# Designing a nanobody against a phage ABA sandwich domain

Our target was a phage ABA sandwich domain-containing protein from Paenibacillaceae.

Target sequence: MLLYIDMQCLARLNQAGFIKPCQGGGPSPYDFYDYNGNEWSLGGQLTNESTVLAPQEVYKQGTRLPTITDLMNWLEIEGFVFSITYNGNGYRVIAQDESGKKYKGKGGTLPYALTSIIEKLLLNRKA

Starting nanobody, numbered sequentially along the chain: QVQLQESGGGLVQPGGSLRLSCAASGTDLSGRLTGWYRQAPGKERELVASIFDEYFINYAESVEGRFTISRDNVKNTLYLQMNSLKPEDTAMYYCRDNYTKSWGQGTQVTVSS

Predicted starting complex, target first:
């Protein structure tokens, strides 16, 4: 299972107005970045110097790729109750706002389904 | 300068069809999150449909199955095919490019018998 969204999903969310919720604290060794068309993970305790350490420029110039956790945290912090259902062929996410209004998002993968529902919620907010 | 121009609205009976167009100039809609919104009198503006590309399309639940959004990147034009129209679809329809945050002036759709 992919742990983060790709640049195409991030472009969709950014154009819809996505802002990652403030969490307090700096970069985590579990963050993922796109830098010059390559995806980088920040190796934590098991990083091998002969394989990869993310360069300082990845932190400064790269684009952080939101994780599944970041997307679910966004839903929680923005006040949505949500459920995720997998039916063997794809994912469905149902999000409910404080008024009880429900919204539905779908995708063949969990990151795509979460991207879809968050995009829809953001676009409906911009009326 | 960025300009979005809607057309294709009008008066139609229930069950009828209309095709809205939004021609863009001063910007290229390819690779953009673009969409159609509508606002009925006394109501808030709501999302009808959005498209990023052929794989990422969203619809409001009230129009799913009846409306189809599409984009012609050669003509730089966004479309909304509206079928099985109902009186509750009556509204001013606006196109938007979320990248430039630009709106069109709107085109009126009126569904009445």
């Amino acid at each position: 299972m992919l742990l983060y969204i790709d640049m195409q999903c991030l472009a969709r969310l950014n154009q819809a107005g996505f802002i990652k919720p403030c969490q307090g604290g700096g970069p985590s060794p579990y963050d993922f970045y796109d830098y010059n068309g390559n995806e980088w993970s920040l190796g934590g305790q098991l990083t091998n110097e002969s394989t990869v350490l993310a360069p300082q420029e990845v932190y400064k110039q790269g684009t952080r790729l939101p994780t599944i956790t970041d997307l679910m945290n966004w839903l929680e912090i923005e006040g949505f109750v949500f459920s995720i259902t997998y039916n063997g062929n794809g994912y469905r996410v149902i999000a409910q706002d404080e008024s009880g209004k429900k919204y539905k998002g779908k995708g063949g993968t969990l990151p795509y389904a979460l991207t879809s529902i968050i995009e829809k919620l953001l676009l409906n907010r911009k009326a | 300068q960025v300009q979005l121009q809607e057309s294709g609205g009008g008066l139609v009976q229930p069950g009828g069809s209309l095709r809205l167009s939004c021609a863009a100039s001063g910007t290229d809609l390819s690779g953009r999150l673009t969409g159609w919104y509508r606002q009925a009198p006394g109501k808030e503006r709501e999302l009808v449909a959005s498209i990023f590309d052929e794989y990422f399309i969203n619809y409001a639940e009230s129009v799913e199955g009846r409306f189809t959004i599409s984009r012609d990147n050669v003509k730089n034009t966004l479309y909304l095919q509206m079928n099985s129209l109902k009186p509750e679809d009556t509204a001013m329809y606006y196109c938007r490019d979320n990248y430039t945050k630009s709106w069109g002036q709107g085109t009126q759709v009126t569904v009445s018998s």

Every structure here, and every gain, loss or tie, came from computation rather than measurement.

## 1. Position 32

We begin in the nanobody's CDR1, where arginine 32 to histidine was predicted to bind better. Both side chains only grazed the target's Gln15. The gains appeared elsewhere: the binder's Tyr37 settled against the target's Leu123, and its Ser50 formed a hydrogen bond to the target's Glu119. That suggested an indirect effect, perhaps a small change in how the nanobody sat. This design became the current lead.

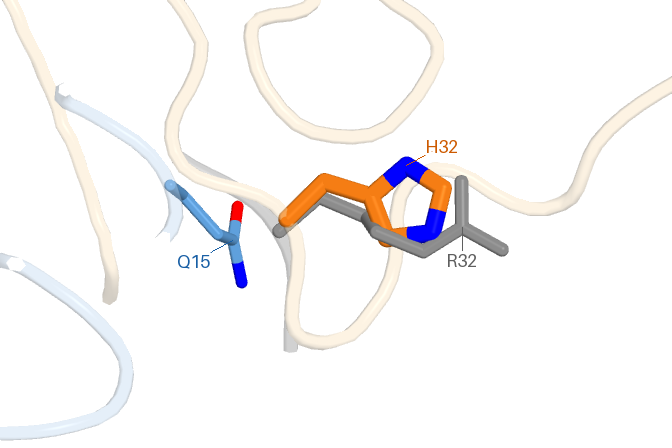
Arginine 32 to histidine beside Gln15, with the old side chain gray, the new one orange and the target's residues blue. Only one of the repeated predictions is pictured each time, with dashes for its possible hydrogen bonds; the text follows the consensus of the predictions, so the two can differ.

## 2. Position 101

With lysine 101 to glutamate, in CDR3, the modelled interface deteriorated sharply. Lys101 had made no lasting contact with the target, yet the variant could not be placed with confidence. The contacts offered no explanation, and the current lead stayed.

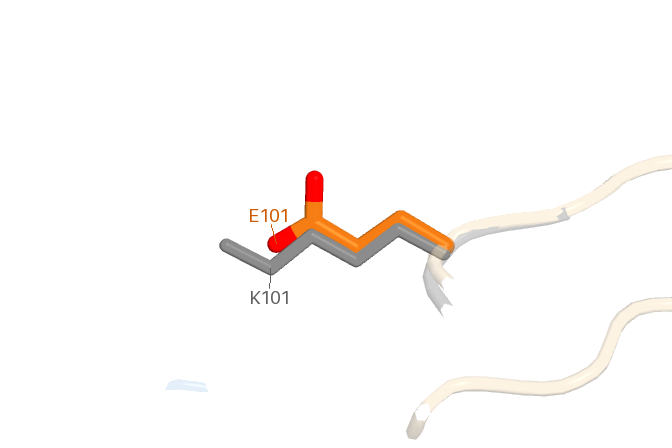
Lysine 101 to glutamate, laid onto the earlier pose, with no target residue near enough to draw.

## 3. Position 33

Back in CDR1, leucine 33 to threonine was predicted to be very harmful. Leu33 had rested against the target's Gln15, Ala16, Glu119 and Leu123, while its backbone hydrogen-bonded to Gln15. With threonine, no reliable complex emerged. A shorter, more polar side chain probably could not fill the space between those helical residues, so leucine was kept.

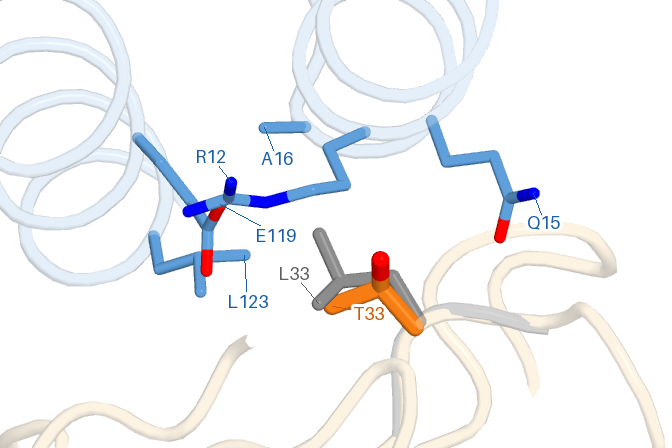
Leucine 33 to threonine, laid onto the earlier pose, among the target's Arg12, Gln15, Ala16, Glu119 and Leu123.

## 4. Positions 31, 52, 56 and 99

This design combined glycine 31 to alanine, phenylalanine 52 to tryptophan, phenylalanine 56 to tyrosine and tyrosine 99 to arginine. It was predicted to bind far worse, and its placement was uncertain.

In the current lead, Gly31 and Tyr99 both touched the target's Gln15, the glycine through a backbone hydrogen bond. The two CDR2 phenylalanines lay against the target's Arg12, with Phe52 also reaching Gln8 and Ala11, and Phe56 reaching Tyr112. Crowding was plausible, but no single mutation could be blamed. None was kept.

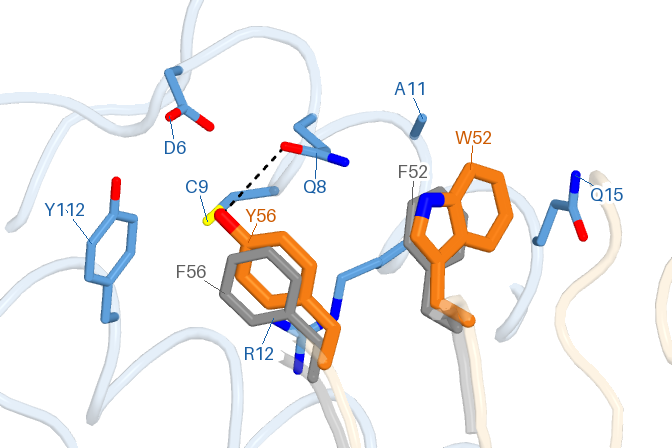
Phenylalanine 56 to tyrosine and phenylalanine 52 to tryptophan, near the target's Gln8, Ala11, Arg12 and Tyr112.

## 5. Positions 52, 56, 58 and 59

Next came phenylalanine 52 to valine, phenylalanine 56 to tryptophan, asparagine 58 to arginine and tyrosine 59 to histidine, all in CDR2. The modelled interface deteriorated badly, leaving no dependable arrangement, and the design was dropped.

Consider what Asn58 had been doing: it hydrogen-bonded to the target's Ser116 and Glu119 and leaned on Lys120, which also bonded to the backbone of the binder's Tyr59. A long, positive arginine may have fitted poorly there, though both rings at the target's Arg12 had changed too.

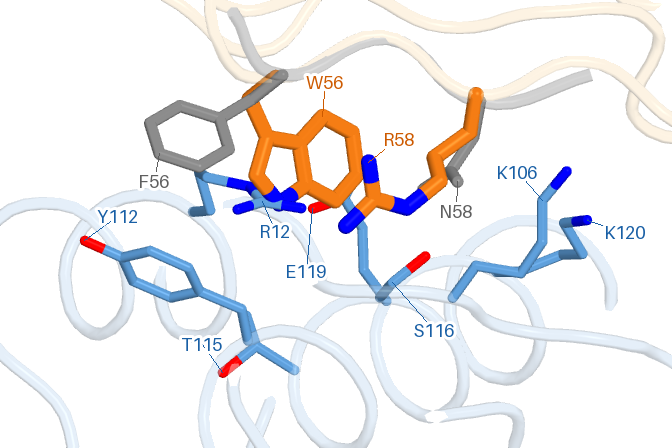
Asparagine 58 to arginine and phenylalanine 56 to tryptophan, laid onto the earlier pose, near the target's Arg12, Tyr112, Ser116, Glu119 and Lys120.

## 6. Positions 33, 52, 59 and 99

Together, leucine 33 to alanine, phenylalanine 52 to leucine, tyrosine 59 to leucine and tyrosine 99 to asparagine were predicted to be very harmful. The model found no convincing way to seat this variant. Alanine removed most of the side chain that had linked the target's Gln15 and Leu123, making it a suspect, although the other mutations clouded the question. The current lead was unchanged.

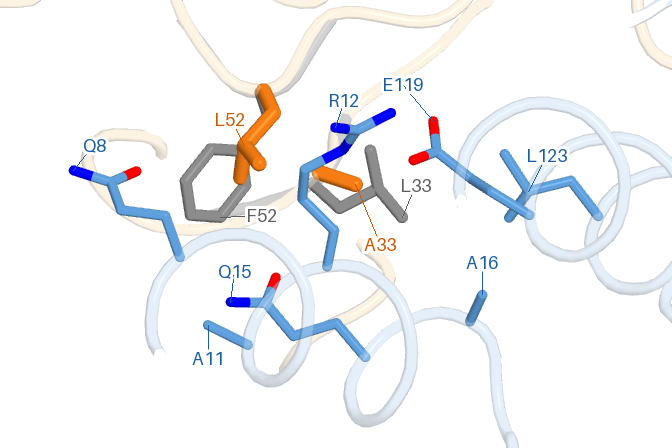
Leucine 33 to alanine and phenylalanine 52 to leucine, laid onto the earlier pose, near the target's Gln8, Arg12, Gln15 and Leu123.

## 7. Position 55

The modelled interface improved with tyrosine 55 to glycine. Neither residue touched the target consistently, so the contacts did not tell us why. Glycine allows backbone angles that other residues resist, and it may have eased the CDR2 turn beside Phe56. This became the current lead, carrying His32 and Gly55.

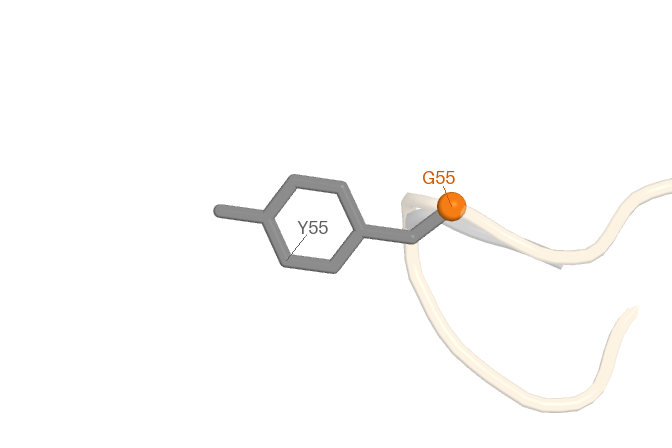
Tyrosine 55 to glycine, with no target residue close enough to show.

## 8. Position 99

In CDR3, tyrosine 99 to lysine was predicted to be harmless, with no clear gain. Lysine lay against the target's Gln15 as the ring had, presumably using its long hydrocarbon stem. Elsewhere, the binder's Asp53 lost its hydrogen bond to the target's Gln8. The ring seemed dispensable, but the current lead kept it.

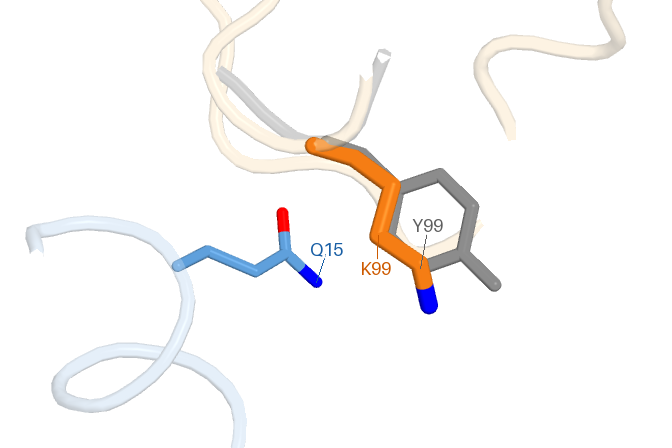
Tyrosine 99 to lysine against the target's Gln15.

## 9. Position 30

Serine 30 to glutamate, in CDR1, gave a design predicted to bind much worse. Ser30 had no regular partner on the target, yet the variant's position became unreliable. No lost side-chain contact accounted for that, and serine stayed.

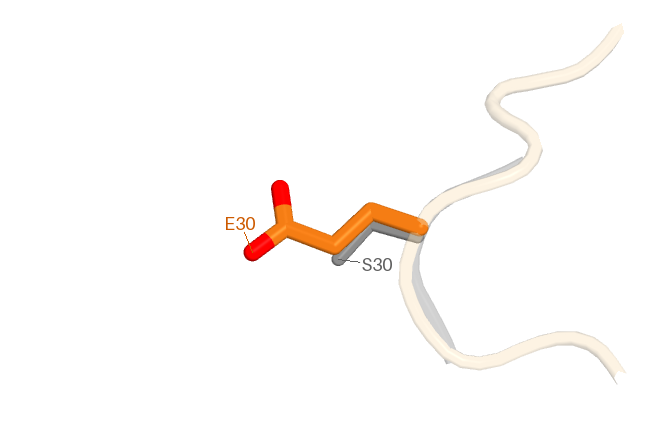
Serine 30 to glutamate, laid onto the earlier pose, with no target residue in drawing range.

## 10. Positions 53, 98, 99 and 101

Now take aspartate 53 to asparagine, asparagine 98 to leucine, tyrosine 99 to lysine and lysine 101 to glutamate. This combination was predicted to bind better and became the current lead.

Where Asn98 had touched the target's Gln15, Leu98 met Leu123, a natural hydrophobic pairing. Lys99 stayed on Gln15, Glu101 brushed the target's Lys126, and Asn53 gave up the hydrogen bond to Gln8 for a glancing contact. The binder's Arg96 also came to rest on Lys126 and bonded to its backbone, while Phe56 reached the target's Cys9.

The credit belonged to the group. Notice that Glu101, predicted to be very harmful alone, was accommodated in this setting.

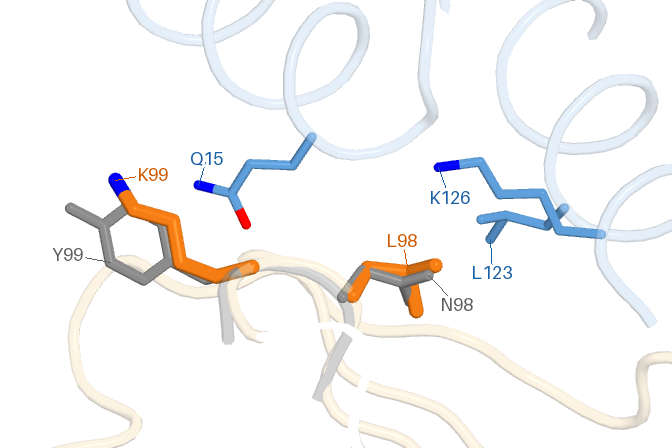
Asparagine 98 to leucine and tyrosine 99 to lysine, with the target's Gln15, Leu123 and Lys126.

## 11. Positions 33, 52, 56 and 99

With leucine 33 to phenylalanine, phenylalanine 52 to leucine, phenylalanine 56 to tyrosine and lysine 99 to glycine, the modelled interface deteriorated severely. No trustworthy complex was found, and the design was set aside. A rigid ring may have been too bulky for Leu33's place between the target's helices, and glycine left no side chain to cover Gln15. Neither idea was tested separately.

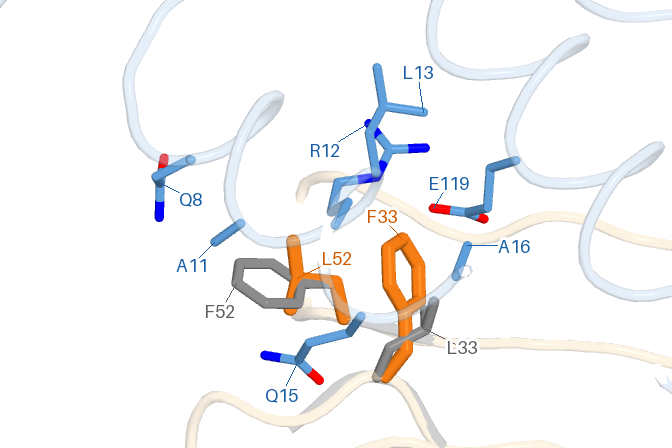
Leucine 33 to phenylalanine and phenylalanine 52 to leucine, laid onto the earlier pose, near the target's Gln8, Arg12, Gln15 and Glu119.

## 12. Position 98

Changing leucine 98 to isoleucine was predicted to make little difference. Isoleucine kept the contact with the target's Leu123, although the binder's Arg96 let go of Lys126. Apparently either hydrophobic shape served, and the Arg96 contacts were not essential. Leu98 remained in the current lead.

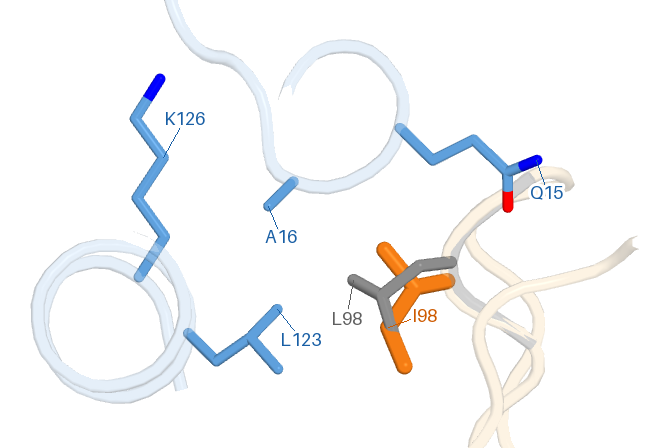
Leucine 98 to isoleucine near the target's Gln15, Ala16, Leu123 and Lys126.

## 13. Positions 50, 56, 58 and 99

Serine 50 to asparagine, phenylalanine 56 to isoleucine, asparagine 58 to tryptophan and lysine 99 to serine were jointly predicted to be very harmful. The nanobody had no well-defined placement, and nothing was carried forward. Ser50 and Asn58 had both hydrogen-bonded to the target's Glu119, and tryptophan was unlikely to reproduce the compact network around Asn58. The shorter side chains facing the target's Arg12 and Gln15 could also have contributed.

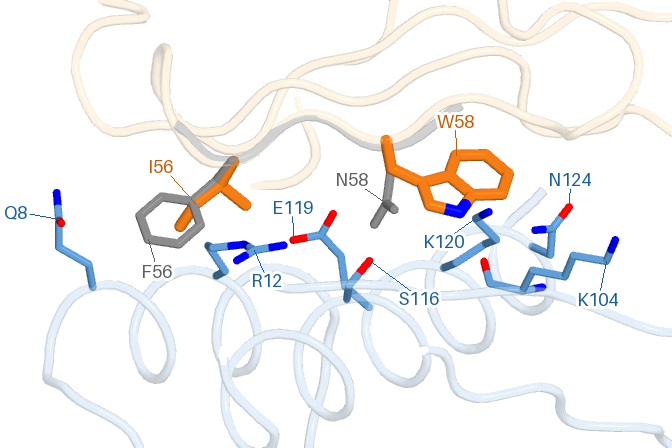
Phenylalanine 56 to isoleucine and asparagine 58 to tryptophan, laid onto the earlier pose, near the target's Arg12, Ser116, Glu119 and Lys120.

## 14. Positions 50, 52, 56 and 59

Here the mutations were serine 50 to valine, phenylalanine 52 to leucine, phenylalanine 56 to tyrosine and tyrosine 59 to leucine. The design was predicted to bind about as well as the current lead, which it did not replace.

Val50 traded the hydrogen bond to the target's Glu119 for contact with Leu123. Leu52 held the target's Gln8 and Arg12 but not Ala11, and Tyr56 added a hydrogen bond to its Asp6. Leu59 preserved the bond to the target's Lys120, as a backbone interaction allows. Meanwhile, the binder's Leu33 shifted from Ala16 and Leu123 toward Arg12, and Gly55 bonded to the target's Tyr112.

Gains and losses seemed to cancel. Since Leu52, Tyr56 and Leu59 were tolerated here, their presence alone did not explain the earlier setbacks.

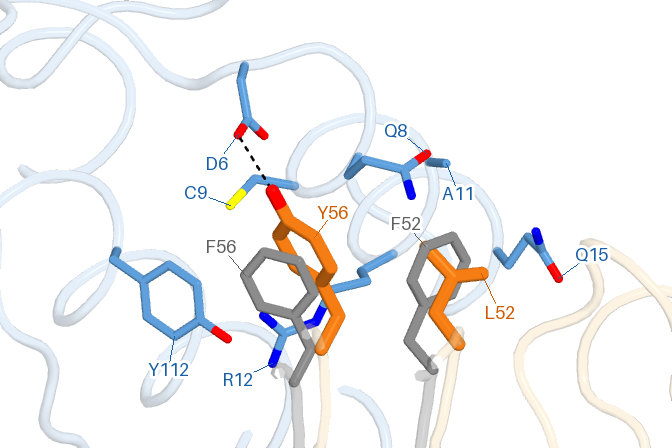
Phenylalanine 56 to tyrosine and phenylalanine 52 to leucine, near the target's Asp6, Gln8, Cys9, Arg12 and Tyr112.

## 15. Positions 30, 53, 55 and 98

This design joined serine 30 to glutamate with asparagine 53 to aspartate, glycine 55 to tyrosine and leucine 98 to asparagine. It was predicted to bind far worse, and the current lead stood.

Asp53 regained its hydrogen bond to the target's Gln8, but Asn98 left Leu123 for Gln15. The binder's Arg96 lost the target's Lys126, and Phe56 lost Cys9. Glu30 and Tyr55 made no persistent contact, though each had been disfavored in an earlier comparison, so the cause may have been shared.

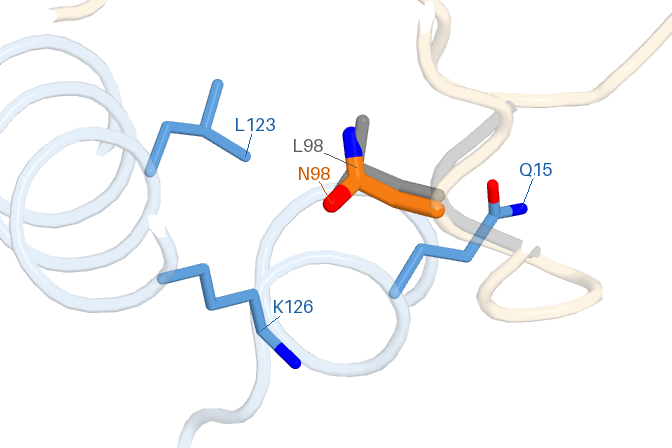
Leucine 98 to asparagine, with the target's Gln15, Leu123 and Lys126.

## 16. Position 50

The modelled interface deteriorated greatly with serine 50 to lysine. Ser50 had hydrogen-bonded to the target's Glu119, so you might have expected a salt bridge. Instead, the complex could not be modelled reliably. Because valine had been tolerated, albeit with other mutations, size or charge was a likelier problem than the lost bond. Serine was retained.

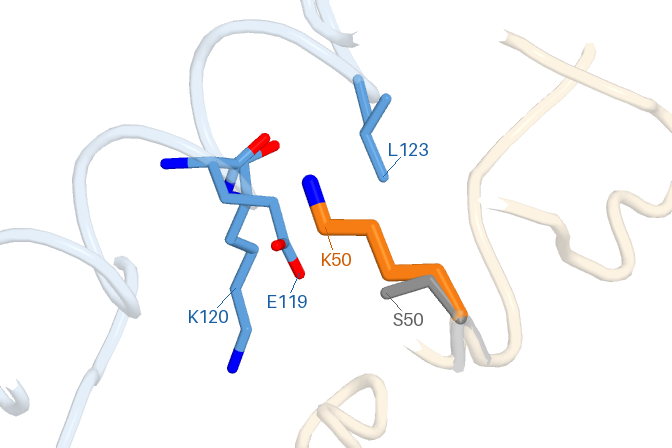
Serine 50 to lysine, laid onto the earlier pose, beside the target's Glu119, Lys120 and Leu123.

## 17. Position 99

Lysine 99 to threonine was predicted to be very harmful. Threonine still touched the target's Gln15 and even added a hydrogen bond to it. However, the binder's Ser50 lost its bond to the target's Glu119, and Phe56 lost Cys9. The short, branched side chain may have shifted the whole fit, and Lys99 stayed.

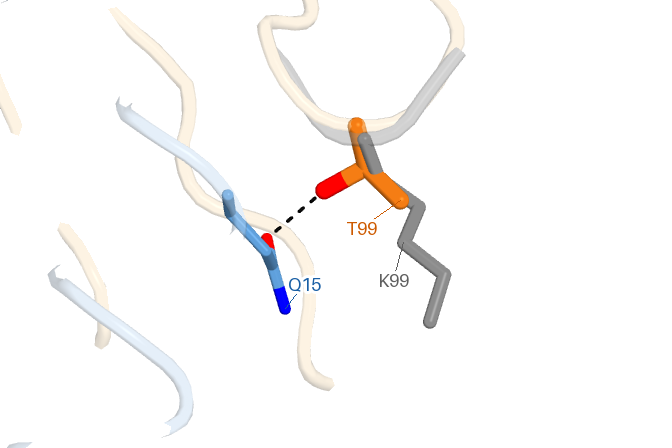
Lysine 99 to threonine against the target's Gln15.

## The final design and what the target wants

Design 10 was the best overall, with a confidently modelled interface, and was predicted to bind far better than the starting nanobody. It carried His32, Asn53, Gly55, Leu98, Lys99 and Glu101.

Final sequence: QVQLQESGGGLVQPGGSLRLSCAASGTDLSGHLTGWYRQAPGKERELVASIFNEGFINYAESVEGRFTISRDNVKNTLYLQMNSLKPEDTAMYYCRDLKTESWGQGTQVTVSS

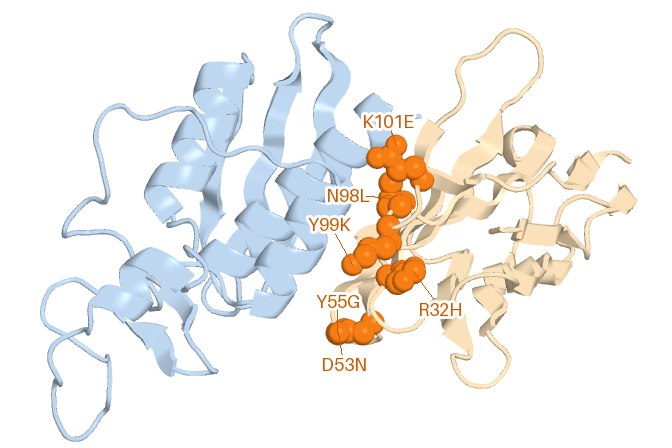
The final complex, with the target pale blue, the binder pale orange and side chains that differ from the start as orange spheres.

So what did the predictions favor? At the center, they favored the binder's Leu33, spanning the target's Gln15, Ala16, Glu119 and Leu123. Every design that replaced it fared much worse, though only threonine was tried alone. The binder's Tyr37, Leu47 and a leucine or isoleucine at 98 covered Leu123 further.

Around the target's Gln8 and Arg12, the models favored substantial hydrophobic side chains at binder positions 52 and 56: phenylalanines, with leucine and tyrosine acceptable in one combination. Near the target's Ser116, Glu119 and Lys120, they favored a small residue at 50 and the hydrogen bonds of Asn58, while position 59 worked through its backbone. Position 99 suited tyrosine or lysine against Gln15. The framework's Glu61 and Glu64 formed salt bridges with the target's Lys120 and Lys106, respectively, but were never varied.

Away from the main contacts, the predictions preferred His32 and Gly55. They argued against glutamate at 30, lysine at 50 and threonine at 99, and against Glu101 without its companion mutations. Bulky residues at 58 and very small ones at 99 also looked risky, although those appeared only in combinations.